A minibinder against a bacterial GreA/GreB C-terminal domain protein

The target is a bacterial protein containing the C-terminal domain of the transcription elongation factors GreA and GreB, with this sequence: MEKGFLVAQLVEKLRASARAAEAASDAAAEEARDGATPAERREDSRTALEFSRMARAQALRASELRNAIDVLAGFHPAPIARGARVALGALVEIEDEAGEGQTLFLAPVGAGEEIHGPGGDGFFKVVTPNSPIGGALIGRREGESVAVKIRGELREWTLVWIG

The starting design is a helical minibinder of 83 residues: QKRKISRAFLTELSKAGFAARKIRRGIPINPKQRAYLEASASITSDTVEELLDRDVPDEVELDPEEIKHLKAEAEFVRRIASQ

In silico complex, binder last:
């Protein structure tokens, strides 16, 4: 599997999110200035502060996303042999006891993002070592099962493929 | 440029795709996974196109690249199911 394609998609997903956060920050900053006319200053000063706080929060989010993009710039995952243990950069397919499956990409950042493989490889969910499922999978081999607690309910997944 | 498609369809195709990938990799599938594969075996790129923008409840927005990928998954499932 060509993993450069997957990393490039994740980078673009994070770039889009960073641009959206930057745009939201700029819009909120403009609202903070425009809401502070002399006639409205006394009644609207709390609203101007709220927009200013929103602008700062969105700027911080954009900065965090750009830091994540920098982490991905150094991330060059190689193929993983089917007999090997799950490590950072692994593609894994897991299924529950009913046979309901997921395809996961274990990346350093970007948990919760969805990307797709080439051809008929479907959509992949990005997890990280800090994700409950990602952390549980580290070090496992094909055929092993892991138990992951989601909203207080323990769910068991079997690792059916690694790459 | 985003278009819409039923979430139920995406879910069913995803289940079939998972089973088809197991077959491609030589991994045994169970009867339930076989049924998922066979239920989607006649889905083509044209089928996907016909299901876009049908204005049904519970839709997902897809950009052009995601639509291209979805069509490729449908054709892959069909190819595997015909073997």
């Amino acid at each position: 599997m060509e993993k450069g394609f997957l990393v490039a998609q994740l980078v673009e997903k994070l770039r889009a999110s960073a641009r959206a956060a930057e745009a939201a920050s700029d819009a909120a900053a403009e609202e903070a200035r425009d809401g502070a006319t002399p006639a409205e200053r006394r009644e609207d000063s709390r609203t101007a502060l709220e927009f200013s706080r929103m602008a700062r929060a969105q700027a911080l989010r954009a900065s965090e996303l750009r830091n994540a993009i920098d982490v991905l710039a150094g991330f060059h995952p190689a193929p993983i042999a089917r007999g090997a243990r799950v490590a950072l950069g692994a593609l894994v397919e897991i299924e529950d006891e009913a046979g309901e499956g997921q395809t996961l990409f274990l990346a350093p950042v970007g948990a919760g993002e969805e990307i797709h493989g080439p051809g008929g490889d479907g959509f992949f969910k990005v997890v990280t070592p800090n994700s409950p499922i990602g952390g549980a999978l580290i070090g496992r081999r094909e055929g092993e099962s892991v138990a992951v607690k989601i909203r207080g309910e323990l769910r068991e997944w079997t690792l059916v493929w690694i790459g | 440029q985003k278009r819409k498609i039923s979430r139920a369809f995406l879910t069913e195709l995803s289940k079939a795709g998972f089973a088809a990938r197991k077959i491609r990799r030589g991994i045994p599938i169970n009867p339930k996974q076989r049924a998922y594969l066979e239920a989607s075996a006649s889905i083509t790129s044209d089928t996907v196109e016909e299901l876009l923008d049908r204005d049904v409840p519970d839709e997902v927005e897809l950009d052009p690249e995601e639509i291209k990928h979805l069509k490729a998954e449908a054709e892959f499932v069909r190819r595997i199911a015909s073997q």

The site on the target has an acidic stretch of strand, including Glu93, Glu95 and Glu100, with Trp161 nearby. Alongside runs a glycine-rich loop that carries Asp121 and is flanked by His116 and Phe123. The binder's first and second helices face mainly the strands, and its fourth helix lies along the loop. All structures and effects described here come from prediction, and none from binding measurements. Each candidate is compared with the parent, the best design up to that point.

1. Arg25Leu changes a residue in the binder's first helix that forms a salt bridge with the target's Glu93, rests against Trp161 and makes a backbone hydrogen bond to Arg82. The candidate scores far below the parent, and no reliable bound arrangement emerges. Leucine keeps a hydrocarbon surface but lacks arginine's reach and charge, which this acidic patch probably requires.

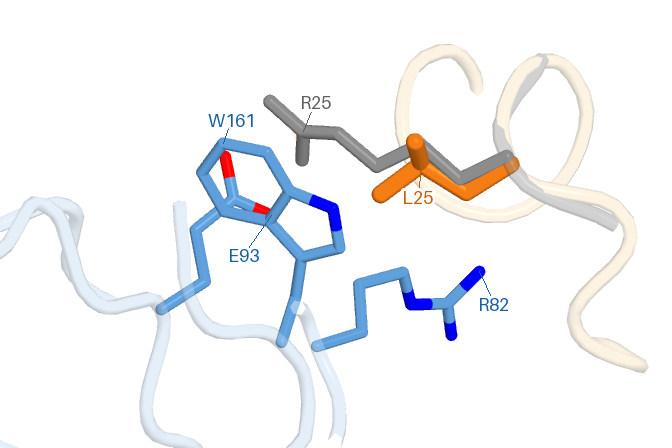
Arg25Leu is laid onto the parent's pose, with the old side chain in gray, the new one in orange and the target's Arg82, Glu93 and Trp161 in blue. Each close-up shows one of several predicted models, with close polar atoms joined by dashes; the text goes by what most predictions agree on, which may be fewer bonds.

2. Lys15, also in the first helix, lies against the target's Glu100. With Lys15Leu the design scores far below the parent and cannot be placed on the target with confidence. The original contact is not a salt bridge, but a positive charge near this glutamate may still matter.

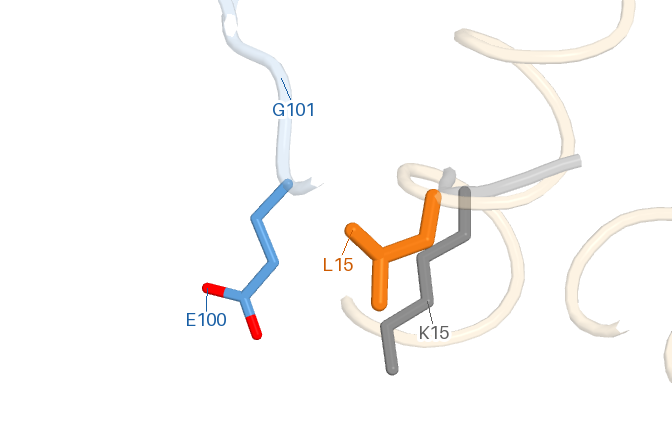
Lys15Leu is shown with the target's Glu100 and Gly101.

3. Phe18Gln replaces a first-helix ring that sits on the target's Glu93, Glu95, Gly101 and Gln102. This candidate scores far below the parent, with its position on the target left uncertain. Glycine has no side chain and leaves the strand backbone exposed, so a flat ring likely covers this surface better than a flexible amide can.

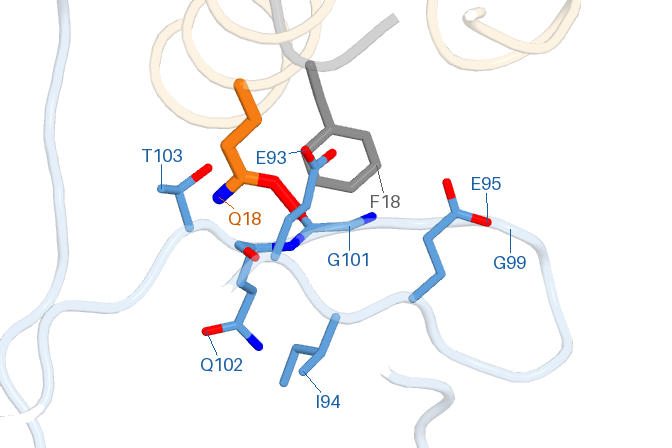
Phe18Gln is shown with the target's Glu93, Glu95, Gly101 and Gln102.

4. In the first helix, Lys22Ile changes the salt-bridge partner of the target's Glu95. The result scores below the parent. Isoleucine only grazes Glu93 and Val160, and although the binder's Phe18 gains contact with Ile94, the extra packing apparently does not repay the lost charge pair.

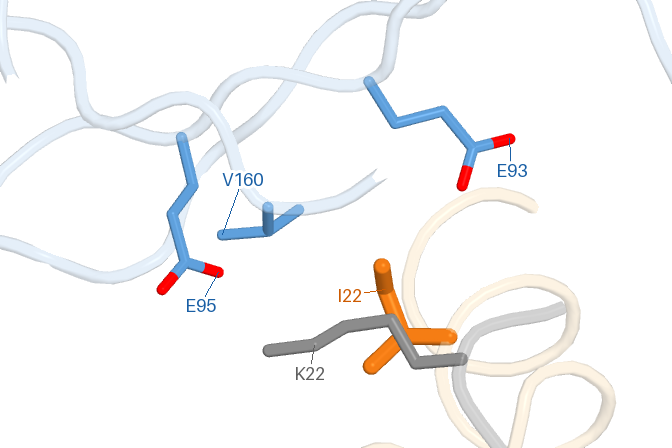
Lys22Ile is shown with the target's Glu93, Glu95 and Val160.

5. Phe18Asn returns to the ring that covers the target's Glu93, Glu95, Gly101 and Gln102. The candidate scores far below the parent, and the prediction settles on no dependable complex. Asparagine is shorter than glutamine and similarly polar, and presumably neither amide can stand in for the broad nonpolar face.

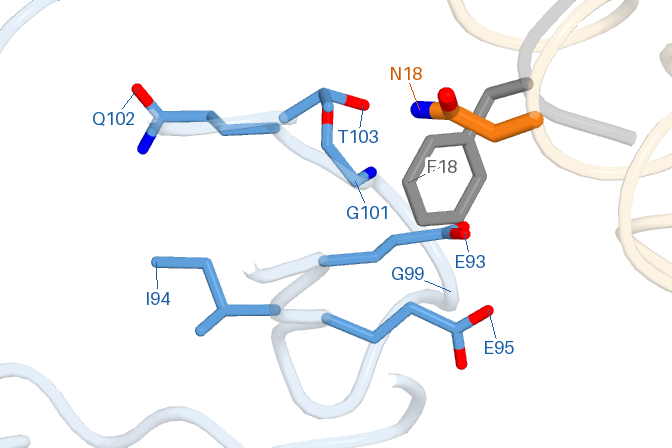
Phe18Asn is shown with the target's Glu93, Glu95, Gly101 and Gln102.

6. Leu10Phe changes a first-helix residue that has no consistent contact with the target. It scores above the parent and is carried forward. The new ring reaches the target's Phe123, probably adding useful aromatic packing that leucine is too short to supply. Elsewhere, the binder's Lys32 gains a salt bridge with Glu100 and its Ile27 leaves Trp161, so the ring's own contact may not be the whole explanation.

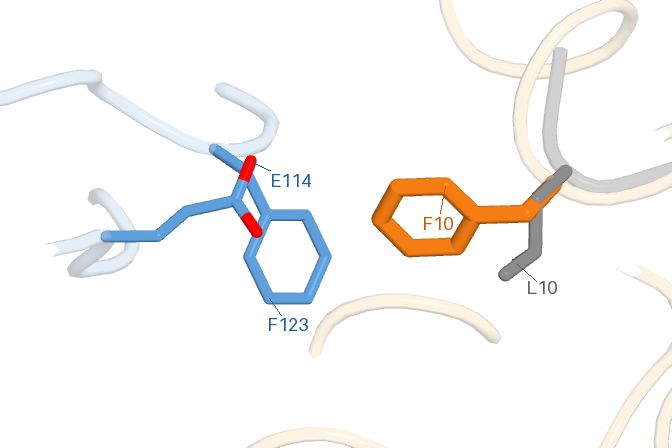
Leu10Phe is shown with the target's Glu114 and Phe123.

7. Ala72, in the fourth helix, rests on the target's Gly119. Ala72Pro scores below the parent. Proline merely brushes Gly119 and Gly120, while the binder's His69 loses a hydrogen bond to His116 and its Glu73 loses contact with Gly122. Lys32 gains a hydrogen bond to the backbone of the target's Ala98. Proline lacks the backbone NH that a helix uses, and it may unsettle the fit along the loop.

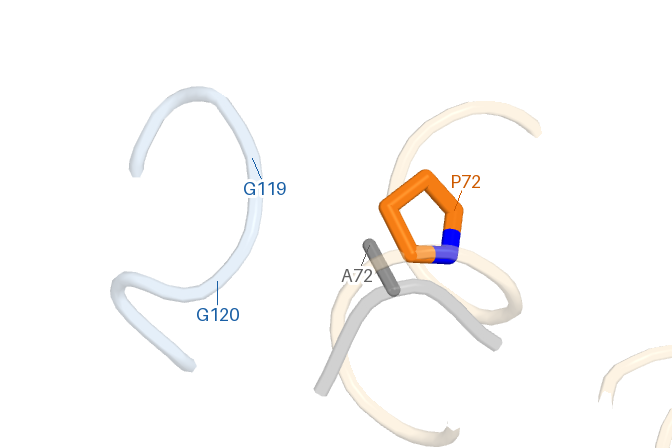
Ala72Pro is shown with the target's Gly119 and Gly120.

8. Asn30Val alters the binder loop leading into the second helix, where asparagine lightly touches the target's Ala98 and Gly99. The candidate scores above the parent and takes its place. Valine itself only skims Gly99, so its own contacts do not explain the gain. Across the interface, Phe18 now packs on the target's Ile94, Arg21 packs on Glu93, and Arg25 makes its backbone hydrogen bond to Arg82. Arg21 gives up a hydrogen bond to the Asp121 backbone, and Ala72 and Glu73 ease off the glycine-rich loop. The binder may be seated slightly differently, in favor of the strands.

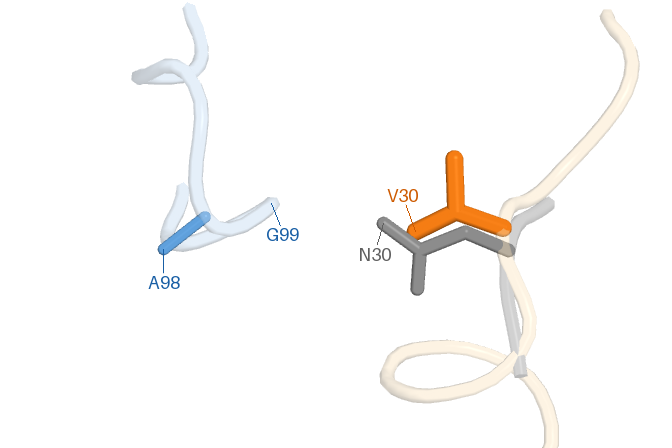
Asn30Val is shown with the target's Ala98 and Gly99.

9. Phe76Met replaces a fourth-helix ring that lies on the target's Gly120. The design scores level with the parent, and the change is not kept. Methionine covers the same glycine, which suggests that this contact does not depend on a ring. The binder's His69 and Ala72 gain contacts with Gly119, while Arg21 loses its packing on Glu93.

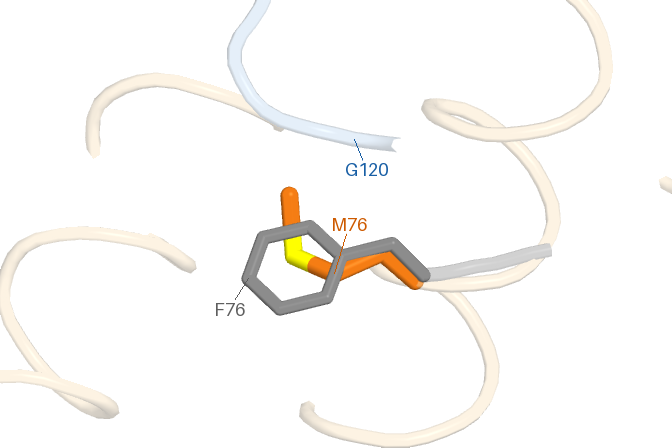
Phe76Met is shown with the target's Gly120.

10. Glu65Asp shortens a fourth-helix side chain that has only a glancing contact with the target's His116. Candidate and parent score about the same, so glutamate stays. Aspartate keeps both the charge and the marginal contact, and length seems to matter little at this edge of the interface.

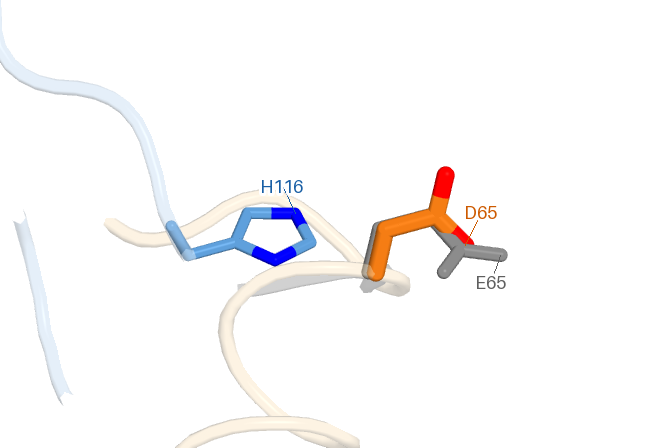
Glu65Asp is shown with the target's His116.

11. Phe18Trp enlarges the ring that in the present parent packs on the target's Glu93, Ile94, Glu95 and Gly101. It scores far below the parent. Tryptophan keeps those contacts, adds Gln102 and donates a hydrogen bond to Glu95, and the binder's Lys22 and Ala72 also gain packing. However, the neighboring Arg21 loses its salt bridge and packing with the target's Glu93 and its hydrogen bond to Thr103. The larger ring probably displaces this arginine. Together with the amide variants, this points to a need for a nonpolar face of about phenylalanine's size.

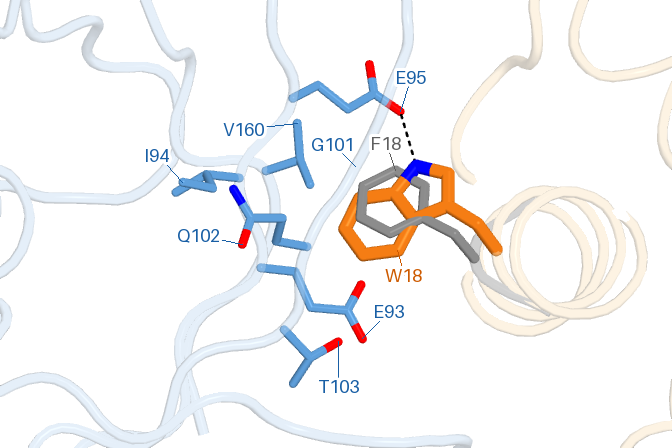
Phe18Trp is shown with the target's Glu93, Ile94, Glu95, Gly101, Gln102 and Thr103.

12. Glu73, in the fourth helix, makes only faint contact with the target's Gly120, Gly122 and Phe123. With Glu73Tyr the candidate scores far below the parent. Tyrosine packs on Gly120, Asp121 and Gly122, and the binder's Gln33 gains packing on Gly99. Meanwhile Arg21 loses its packing on Glu93 and its hydrogen bond to the Gly120 backbone, and Arg25 loses its backbone bond to Arg82. Bulk against the loop may push the first helix out of position.

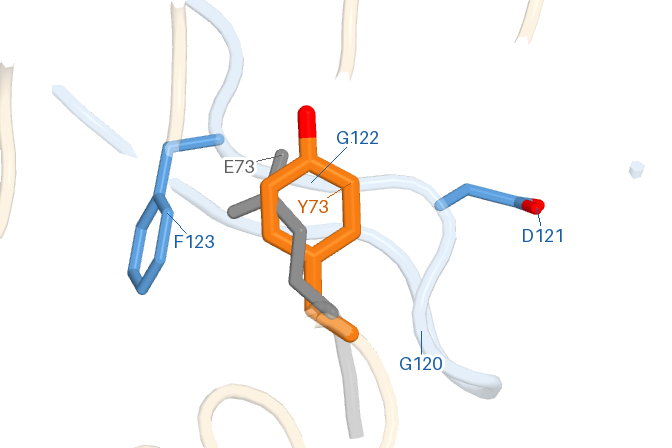
Glu73Tyr is shown with the target's Gly120, Asp121, Gly122 and Phe123.

13. Arg24Asn changes the first-helix residue that forms a salt bridge with the target's Asp121. The candidate scores on a par with the parent and is set aside. Asparagine makes no lasting contact, and Arg21 and Arg25 lose the same interactions as in the preceding candidate, so those losses alone need not be costly. Here the binder's His69 gains contacts with Gly119, Gly120 and Asp121, which may compensate.

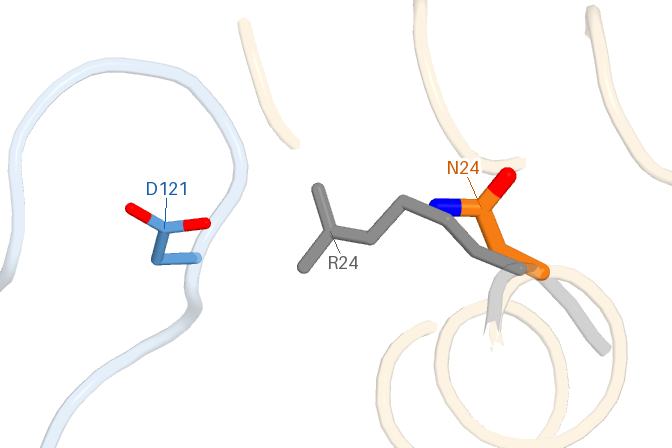
Arg24Asn is shown with the target's Asp121.

14. Arg25Tyr puts an aromatic side chain where arginine engages the target's Arg82, Glu93 and Trp161. This design scores far below the parent and yields no trustworthy placement. A ring could in principle stack on tryptophan, but tyrosine, like leucine, cannot form the salt bridge with Glu93. The missing charge is the likeliest common cause.

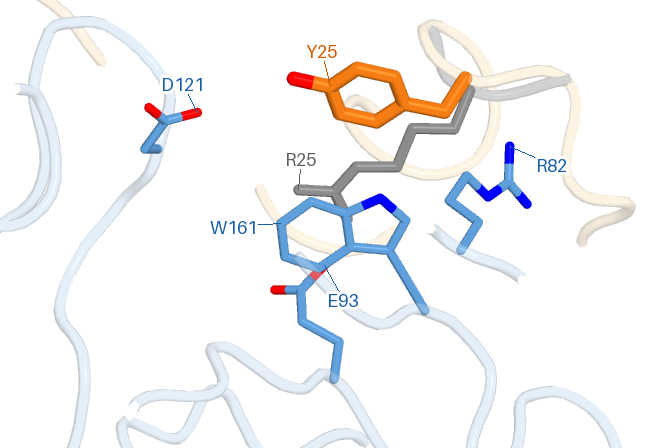
Arg25Tyr is laid onto the parent's pose, with the target's Arg82, Glu93, Asp121 and Trp161.

15. His69Ala trims a fourth-helix side chain that packs on the target's His116, Gly117 and Pro118 and hydrogen-bonds to the Gly117 backbone. The candidate scores above the parent and is kept. Alanine packs on His116 and Phe123, while the binder's Ala72 and Glu73 regain contact with Gly119 and Gly122. The small side chain likely lets the helix settle closer to the loop, outweighing the lost hydrogen bond.

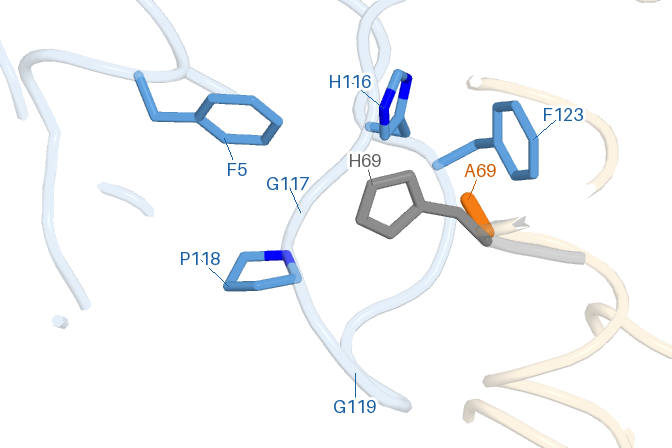
His69Ala is shown with the target's His116, Gly117, Pro118, Gly119 and Phe123.

The best design overall combines Leu10Phe, Asn30Val and His69Ala. It scores far above the starting design, and its interface is predicted with confidence. Its sequence is: QKRKISRAFFTELSKAGFAARKIRRGIPIVPKQRAYLEASASITSDTVEELLDRDVPDEVELDPEEIKALKAEAEFVRRIASQ

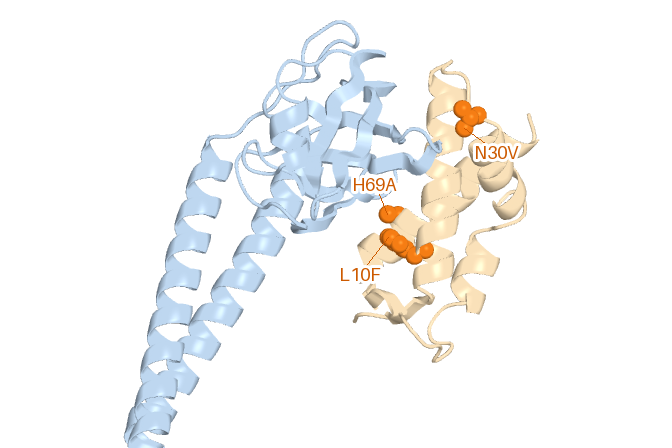
The final complex has the target in pale blue, the binder in pale orange and the side chains that differ from the start as orange spheres.

Against this target, the predictions favor a first helix that sets a phenylalanine among positive charges. The binder's Phe18 covers the strands around the target's Gly101, Arg21 and Arg25 pair with Glu93, and Lys22 pairs with Glu95. Lys15 is also worth keeping, although its role is less clear, whereas Arg24 appears replaceable. In the second helix, Lys32, Gln33 and Tyr36 supply polar contacts to the target's Glu95, Gly99 and Glu100, but these positions are untested. Valine is preferred to asparagine at nearby position 30.

On the other side of the site, the predictions favor packing around the target's Phe123, from the binder's Phe10, Ala69 and Leu70 and from Glu66, which also pairs with the target's Lys13. Alanine suits positions 69 and 72 along the glycine-rich loop, and position 76 accepts phenylalanine or methionine. The changes to avoid are uncharged replacements at 15, 22 and 25, an amide or a larger ring at 18, proline at 72 and tyrosine at 73. A side chain that adds contacts of its own can still lower the predicted quality of the interface if it disturbs its neighbors.